Nanobody variants against PCQ3_109

The site on PCQ3_109, a Streptomyces protein, is a mostly helical surface rich in acidic and small polar side chains, with few large hydrophobic groups. A binder that covers it must displace water from carboxylates and hydroxyls and compensate for their lost hydration. The binder here is a nanobody (VHH). All structures are models, and the effect of each substitution on binding is computed rather than measured.

Target sequence: MNEERITTLTNQAATLSAQRNTVTTSLKDIAADMWHEGLHNVRDLGRRTGLSRATLYTALRERGIEPTNREK

Starting nanobody: EVQLLESGGGEVQPGGSLRLSCAASGFTFSDSRMQWYRQAPGKQREWVSTINDDGYTYNAESVKGRFTISRDNAKNTLYLQMSSLRAEDTAVYYCARFDLGLIITMVWGQGTLVTVKP

In silico complex, binder last:
């Protein structure tokens, strides 16, 4: 096993993972902004942002929004 | 070029308060969504709070009710008022601007250390 190469790949993965996390956080912020603009439909937010409904319910609640059209 | 400079970190006792500042230059600050992140030793950088250009604010659950993000567009400055500080808030705090152009980029400051002594 090449330890130097594994360390390099690990660092690259950490960088990419951090980027993914910040992009995802910004999509959640955008979903909340869309809600404030009047888009009160979690499925529509999902189509526009690419976030799953489960992620959206959690993200909206964290941002002070209680979605009124919760789906089972 | 975009620059973000954090300040205001330091040592504080549990239950204490600090106000972090982030001086911004090189972009139209008033049009930008601004964020605070933090990174504790050995952990991934995590989102703390967001303020958009319309003034809506969003807080991570772990800091809700204790931290308040704000901005002063005349001074190109972002703030984080931290209160009721706890040991788990110990981290390097980063100011961030998220550019949503064709290539998604984050601009980070150098960070300011907040230490909550047990």
């Amino acid at each position: 096993m090449n330890e130097e190469r594994i360390t390099t790949l690990t660092n690259q993965a950490a960088t990419l993972s951090a980027q993914r996390n910040t992009v995802t956080t910004s999509l959640k912020d955008i979903a909340a902004d869309m809600w404030h603009e009047g888009l009160h439909n979690v499925r529509d937010l999902g189509r526009r942002t690419g976030l799953s409904r489960a992620t959206l319910y959690t993200a909206l609640r964290e941002r002070g929004i209680e979605p009124t059209n919760r789906e089972k | 070029e975009v620059q973000l400079l954090e300040s205001g970190g330091g040592e504080v006792q549990p239950g204490g308060s600090l106000r972090l500042s982030c001086a911004a230059s090189g972009f139209t600050f008033s049009d930008s969504r601004m964020q605070w992140y933090r990174q504790a030793p050995g952990k991934q950088r995590e989102w703390v709070s967001t303020i958009n250009d319309d003034g809506y604010t969003y807080n991570a659950e772990s800091v809700k009710g204790r931290f308040t993000i704000s901005r002063d567009n005349a001074k190109n400055t972002l703030y984080l008022q931290m209160s009721s500080l706890r040991a788990e808030d110990t981290a390097v705090y980063y100011c961030a601007r998220f550019d949503l152009g064709l290539i998604i980029t984050m601009v980070w400051g150098q960070g300011t250390l907040v230490t909550v002594k047990p």

Numbering runs sequentially along each chain, without an antibody scheme. In the starting model, the nanobody's CDR1 and CDR2 loops face the helical stretch from target D29 to E37, and CDR3 lies against target T22, V23 and S26. Framework residues reach target T22, T25, E62 and R63. Each mutant is made from and compared with the parent, meaning the best design so far.

D to N at position 54, in CDR2, is predicted to improve binding greatly. The aspartate holds a negative charge close to target E37, whereas asparagine is neutral, similar in size and only grazes that glutamate. The gain probably comes from relief of charge repulsion. This mutant becomes the parent.

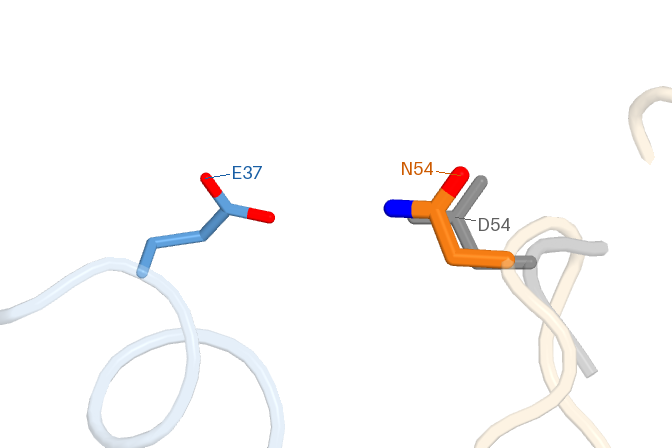
D to N at position 54 beside target E37, with the old side chain in gray, the new one in orange and the target residue in blue. Dashes in these pictures mark polar contacts in a single prediction; the text counts only contacts that most of the models share.

With Q to H at position 35, in CDR1, the nanobody is predicted to bind much more weakly. Glutamine hydrogen-bonds to target D29, and a shorter, stiffer histidine may be unable to reproduce that geometry. The mutant cannot be placed reliably on the target, so its contacts are unknown. The parent keeps Q35.

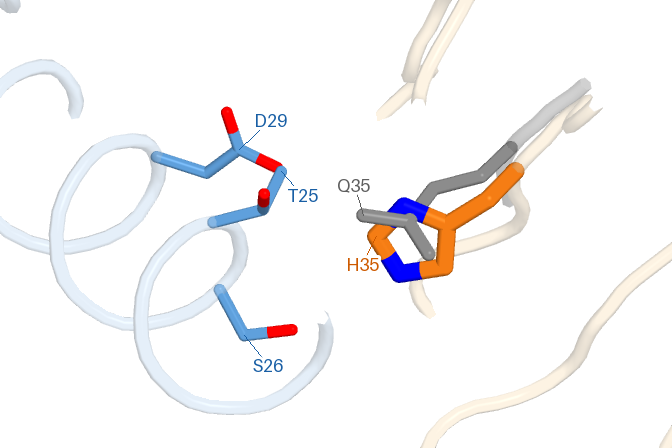
Q to H at position 35, with target T25, S26 and D29.

Y to R at position 56, in CDR2, leaves predicted binding about the same. Arginine rests against target H36 as tyrosine does, its flat guanidinium group perhaps standing in for the ring. Elsewhere, binder E61 gains contact with target E62, and binder N52 loses its packing against target D33. The substitution is not kept.

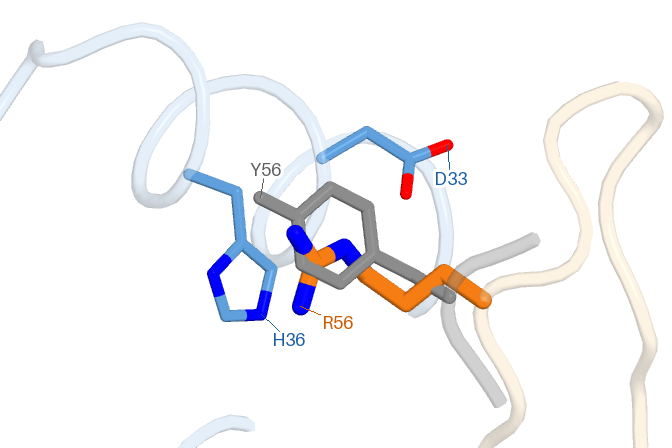
Y to R at position 56, with target D33 and H36.

Q to L at position 35 is predicted to impair binding severely. Leucine only brushes target T25 and D29 and cannot make glutamine's hydrogen bond to D29. Together with the histidine result, this suggests that the carboxylate needs a donor with a particular reach. The parent is unchanged.

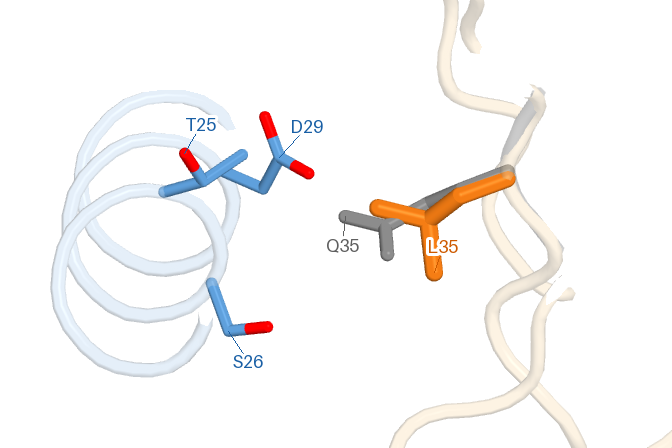
Q to L at position 35, with target T25, S26 and D29.

In CDR3, F to W at position 98 has little effect on predicted binding. Phenylalanine sits against target V23 and S26. Tryptophan keeps both contacts, reaches target T22 and adds a hydrogen bond to S26. The contacts do not explain why these additions bring no benefit, and the parent retains F98.

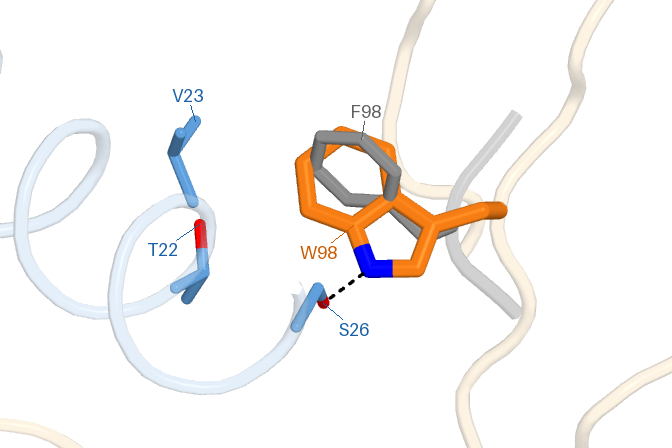
F to W at position 98, with target T22, V23 and S26.

The mutant with Y to E at position 58, in CDR2, is predicted to bind far more weakly. Tyrosine lies across target D29, A32, H36 and R63 and hydrogen-bonds to both the backbone and side chain of target D33. No dependable model of the mutant complex emerges, but glutamate removes the ring and would bring negative charge near two aspartates. Either could be costly, and the mutant is dropped.

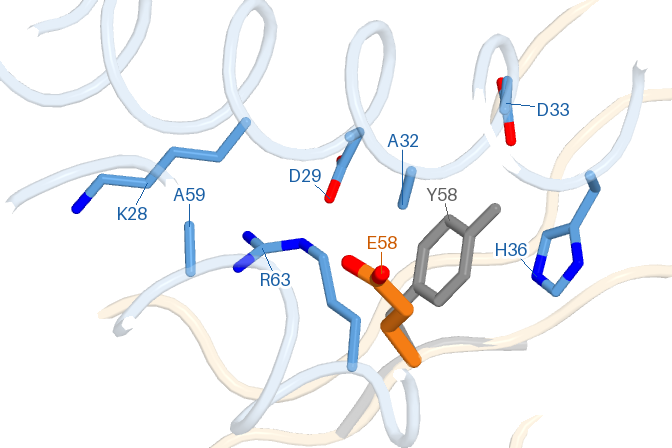
Y to E at position 58, overlaid on the parent's pose, with target residues including D29, A32, D33, H36 and R63.

T to N at position 50, also in CDR2, is predicted to impair binding sharply. Threonine both presses against target D29 and hydrogen-bonds to it. Asparagine can also donate a hydrogen bond, but its longer side chain may misplace the donor. The mutant's binding mode is uncertain, and T50 stays in the parent.

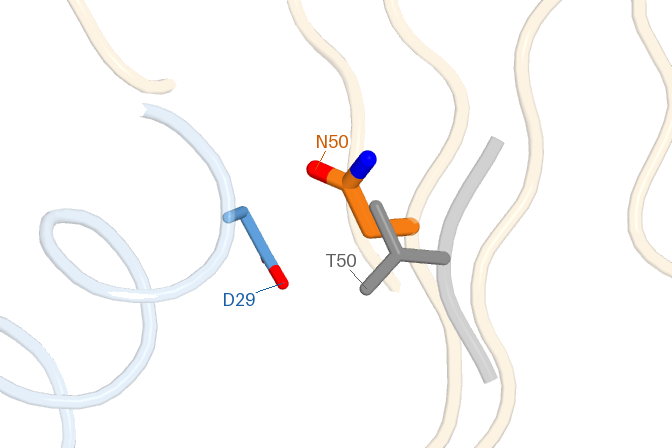
T to N at position 50, with target D29.

Y to L at position 56 gives a mutant that is predicted to bind more weakly, and it is set aside. Leucine still touches target H36. As with arginine, binder E61 gains contact with target E62 and binder N52 loses packing against target D33, so these contacts do not distinguish the two outcomes. A branched aliphatic group may simply suit the histidine less well than a long side chain with a flat end.

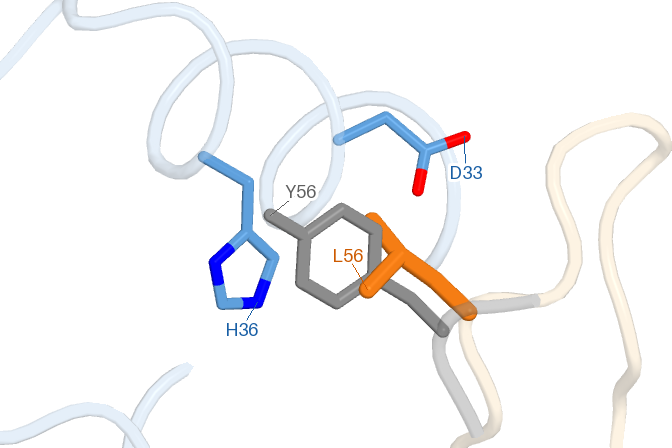
Y to L at position 56, with target D33 and H36.

N to S at position 52, in CDR2, is predicted to improve binding. Asparagine packs against target D33 and hydrogen-bonds to it, while serine hardly reaches it. However, binder Y56 now settles against target D33 and E37 and forms a hydrogen bond to E37. The smaller residue seems to make room for its neighbour, whose new contacts may outweigh the lost bond. This mutant, carrying N54 and S52, becomes the parent.

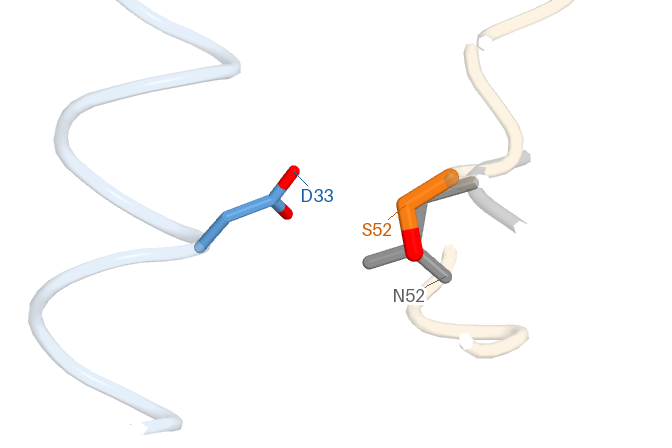
N to S at position 52, with target D33.

With R to K at position 33, in CDR1, the nanobody is predicted to bind more weakly. Both side chains lie against target D29 and form a salt bridge with target D33, so the contacts leave the loss unexplained. Arginine's broader charged group may engage the carboxylate better. The parent keeps R33.

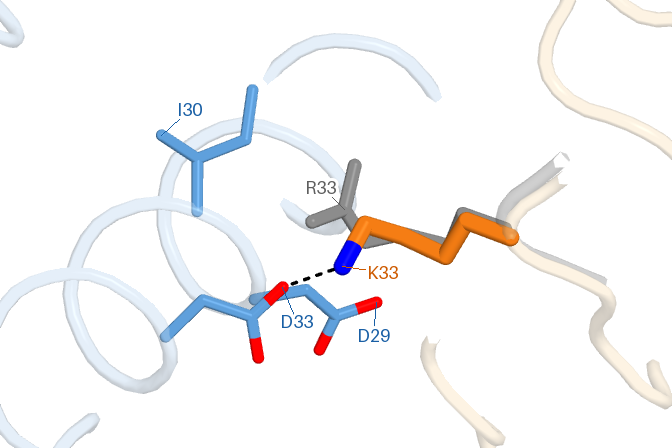
R to K at binder position 33, with target D29, I30 and D33.

S to H at position 52 is predicted to impair binding greatly. Serine makes only marginal contact with target D33, and the histidine mutant has no trustworthy placement. A bulky ring may crowd this spot, which would fit the preference for serine over asparagine. Serine is retained.

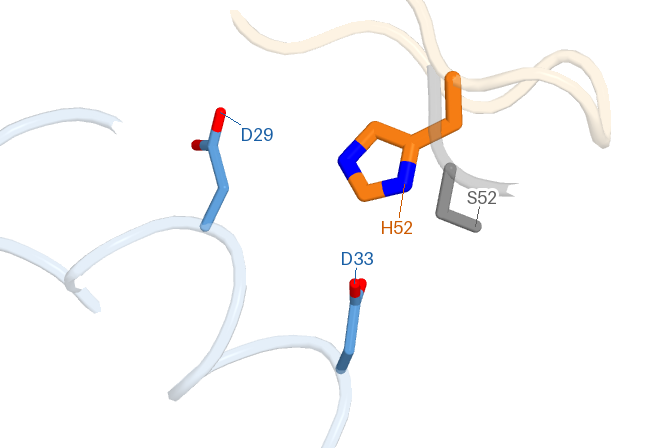
S to H at position 52, with target D29 and D33.

Y to E at position 58, now made in the parent carrying S52, is again predicted to impair binding severely. Here tyrosine packs against target D33 in addition to its earlier contacts and hydrogen bonds. The glutamate mutant once more lacks a reliable pose, with lost packing and charge repulsion still plausible causes. It is not kept.

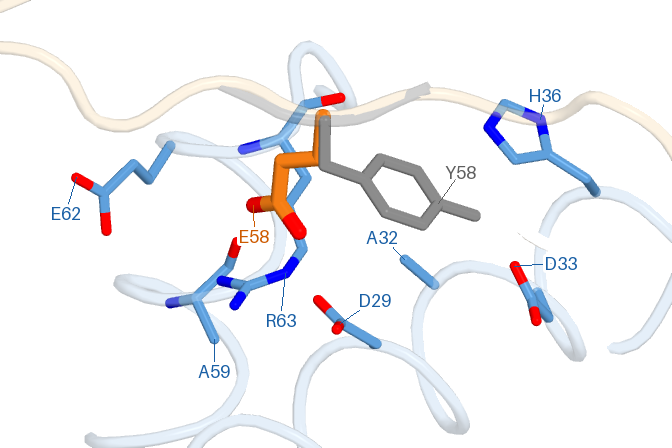
Y to E at position 58, overlaid on the pose of the S52 parent, with target residues including D29, A32, D33, H36 and R63.

The mutant with Y to N at position 58 is also predicted to bind much more weakly. Its position on the target is unresolved, but asparagine is probably too short to bridge target D29, H36 and R63 while bonding to target D33 as tyrosine does. Because asparagine is neutral, added charge cannot explain every loss at this position. The parent keeps Y58.

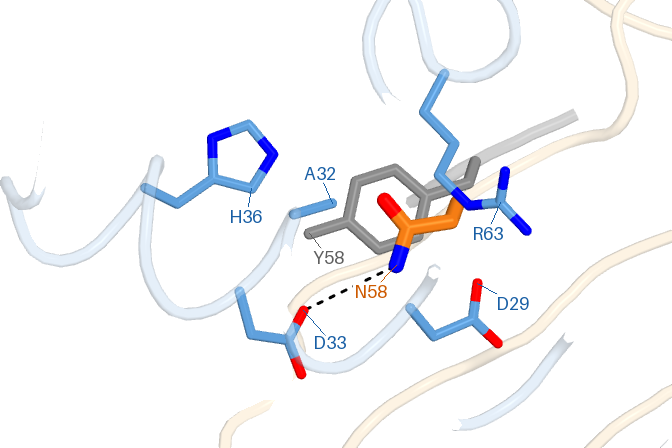
Y to N at position 58, with target D29, A32, D33, H36 and R63.

T to V at position 50 is predicted to impair binding by a wide margin. Valine has nearly the shape of threonine but lacks the hydroxyl that bonds to target D29. No credible pose is available to confirm the cause, though valine and asparagine together suggest that both the donor and its placement matter. Threonine stays.

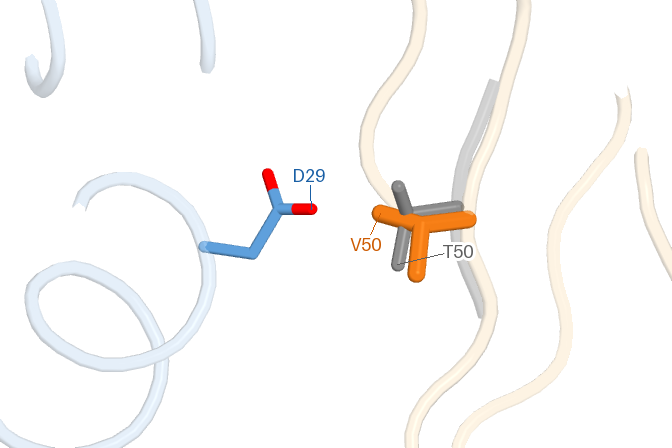
T to V at position 50, with target D29.

With Y to A at position 56, the nanobody is predicted to bind more weakly. In this parent, tyrosine covers target D33, H36 and E37 and hydrogen-bonds to E37. Alanine only skims D33 and H36, and a hydrogen bond that binder N54 now makes to target E37 is lost too. The large side chain appears to support its neighbour as well as supply its own contacts, and it is retained.

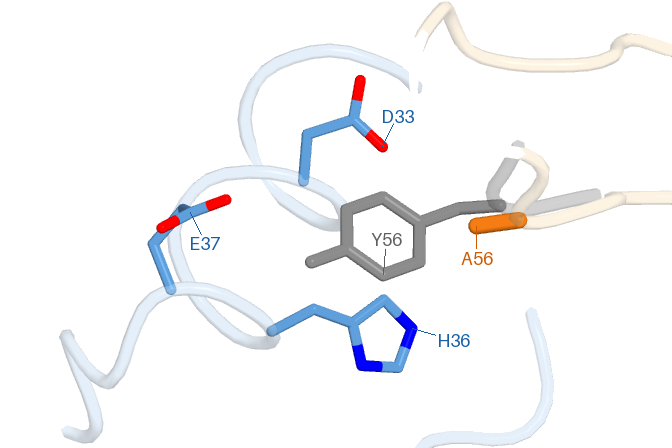
Y to A at position 56, with target D33, H36 and E37.

The mutant with F to M at position 98 is predicted to bind more tightly. Methionine preserves the contacts with target V23 and S26 and extends to target T22. Tryptophan also reaches T22 without a gain, so that contact alone is an unlikely explanation. A flexible chain may follow the helix surface more comfortably than either rigid ring. This mutant becomes the parent.

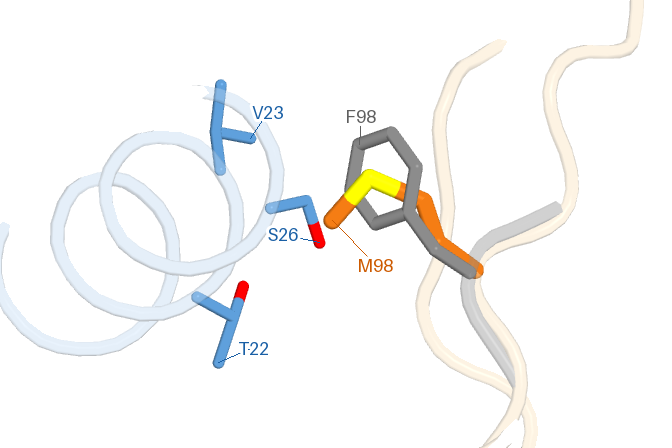
F to M at position 98, with target T22, V23 and S26.

Y to F at position 58 is predicted to impair binding greatly. Phenylalanine retains the packing against target D29, A32, D33, H36 and R63, but the hydrogen bonds to the backbone and side chain of D33 disappear. Since only the hydroxyl is removed, those bonds are the likely reason that the ring alone falls short. The parent keeps Y58.

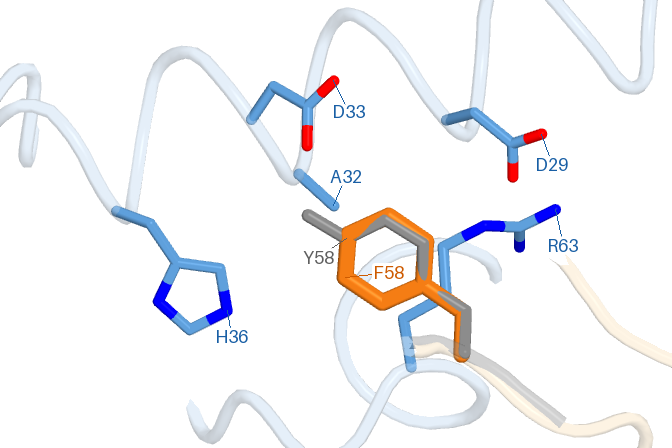
Y to F at position 58, with target D29, A32, D33, H36 and R63.

The best design of the series combines N to S at position 52, D to N at position 54 and F to M at position 98. It is predicted to bind far more tightly than the starting nanobody, and its interface is modelled with confidence.

Final nanobody: EVQLLESGGGEVQPGGSLRLSCAASGFTFSDSRMQWYRQAPGKQREWVSTISDNGYTYNAESVKGRFTISRDNAKNTLYLQMSSLRAEDTAVYYCARMDLGLIITMVWGQGTLVTVKP

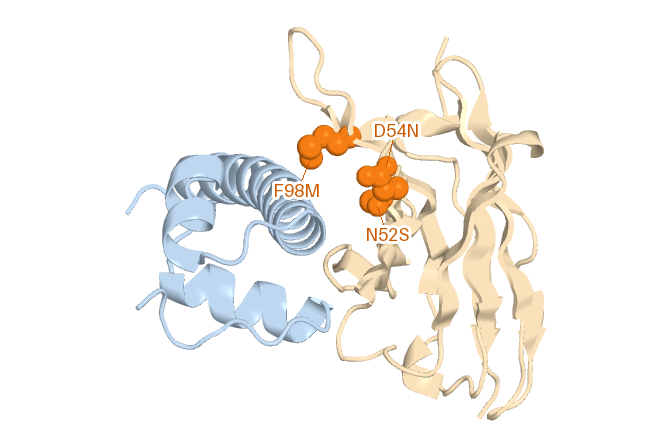
The final complex, with the target in pale blue, the nanobody in pale orange and its substituted side chains S52, N54 and M98 as orange spheres.

The predictions favor a binder that meets target D29 and D33 with precisely placed polar groups. Binder Q35 and T50 hydrogen-bond to target D29, while binder R33 forms a salt bridge with target D33 and binder Y58 adds both a ring and a hydroxyl. Even conservative substitutions here, such as lysine at 33, valine at 50 or phenylalanine at 58, are predicted to impair binding.

Around that core, the models prefer a small residue at binder position 52, a neutral amide at 54 facing target E37, and flexible methionine at 98 against target T22, V23 and S26. Position 56 suits a large side chain with a flat end beside target H36: tyrosine, or arginine in the earlier parent where it is tried. Binder Y37, W47, E61, K64, M106 and W108 also contact the target, and binder D53 lies near the like charge of target D33, but none of these is varied. The predictions argue against acidic side chains at binder positions 54 and 58, bulk at 52, smaller aliphatic residues at 56, and any loss of the hydrogen bonds made from 35, 50 and 58.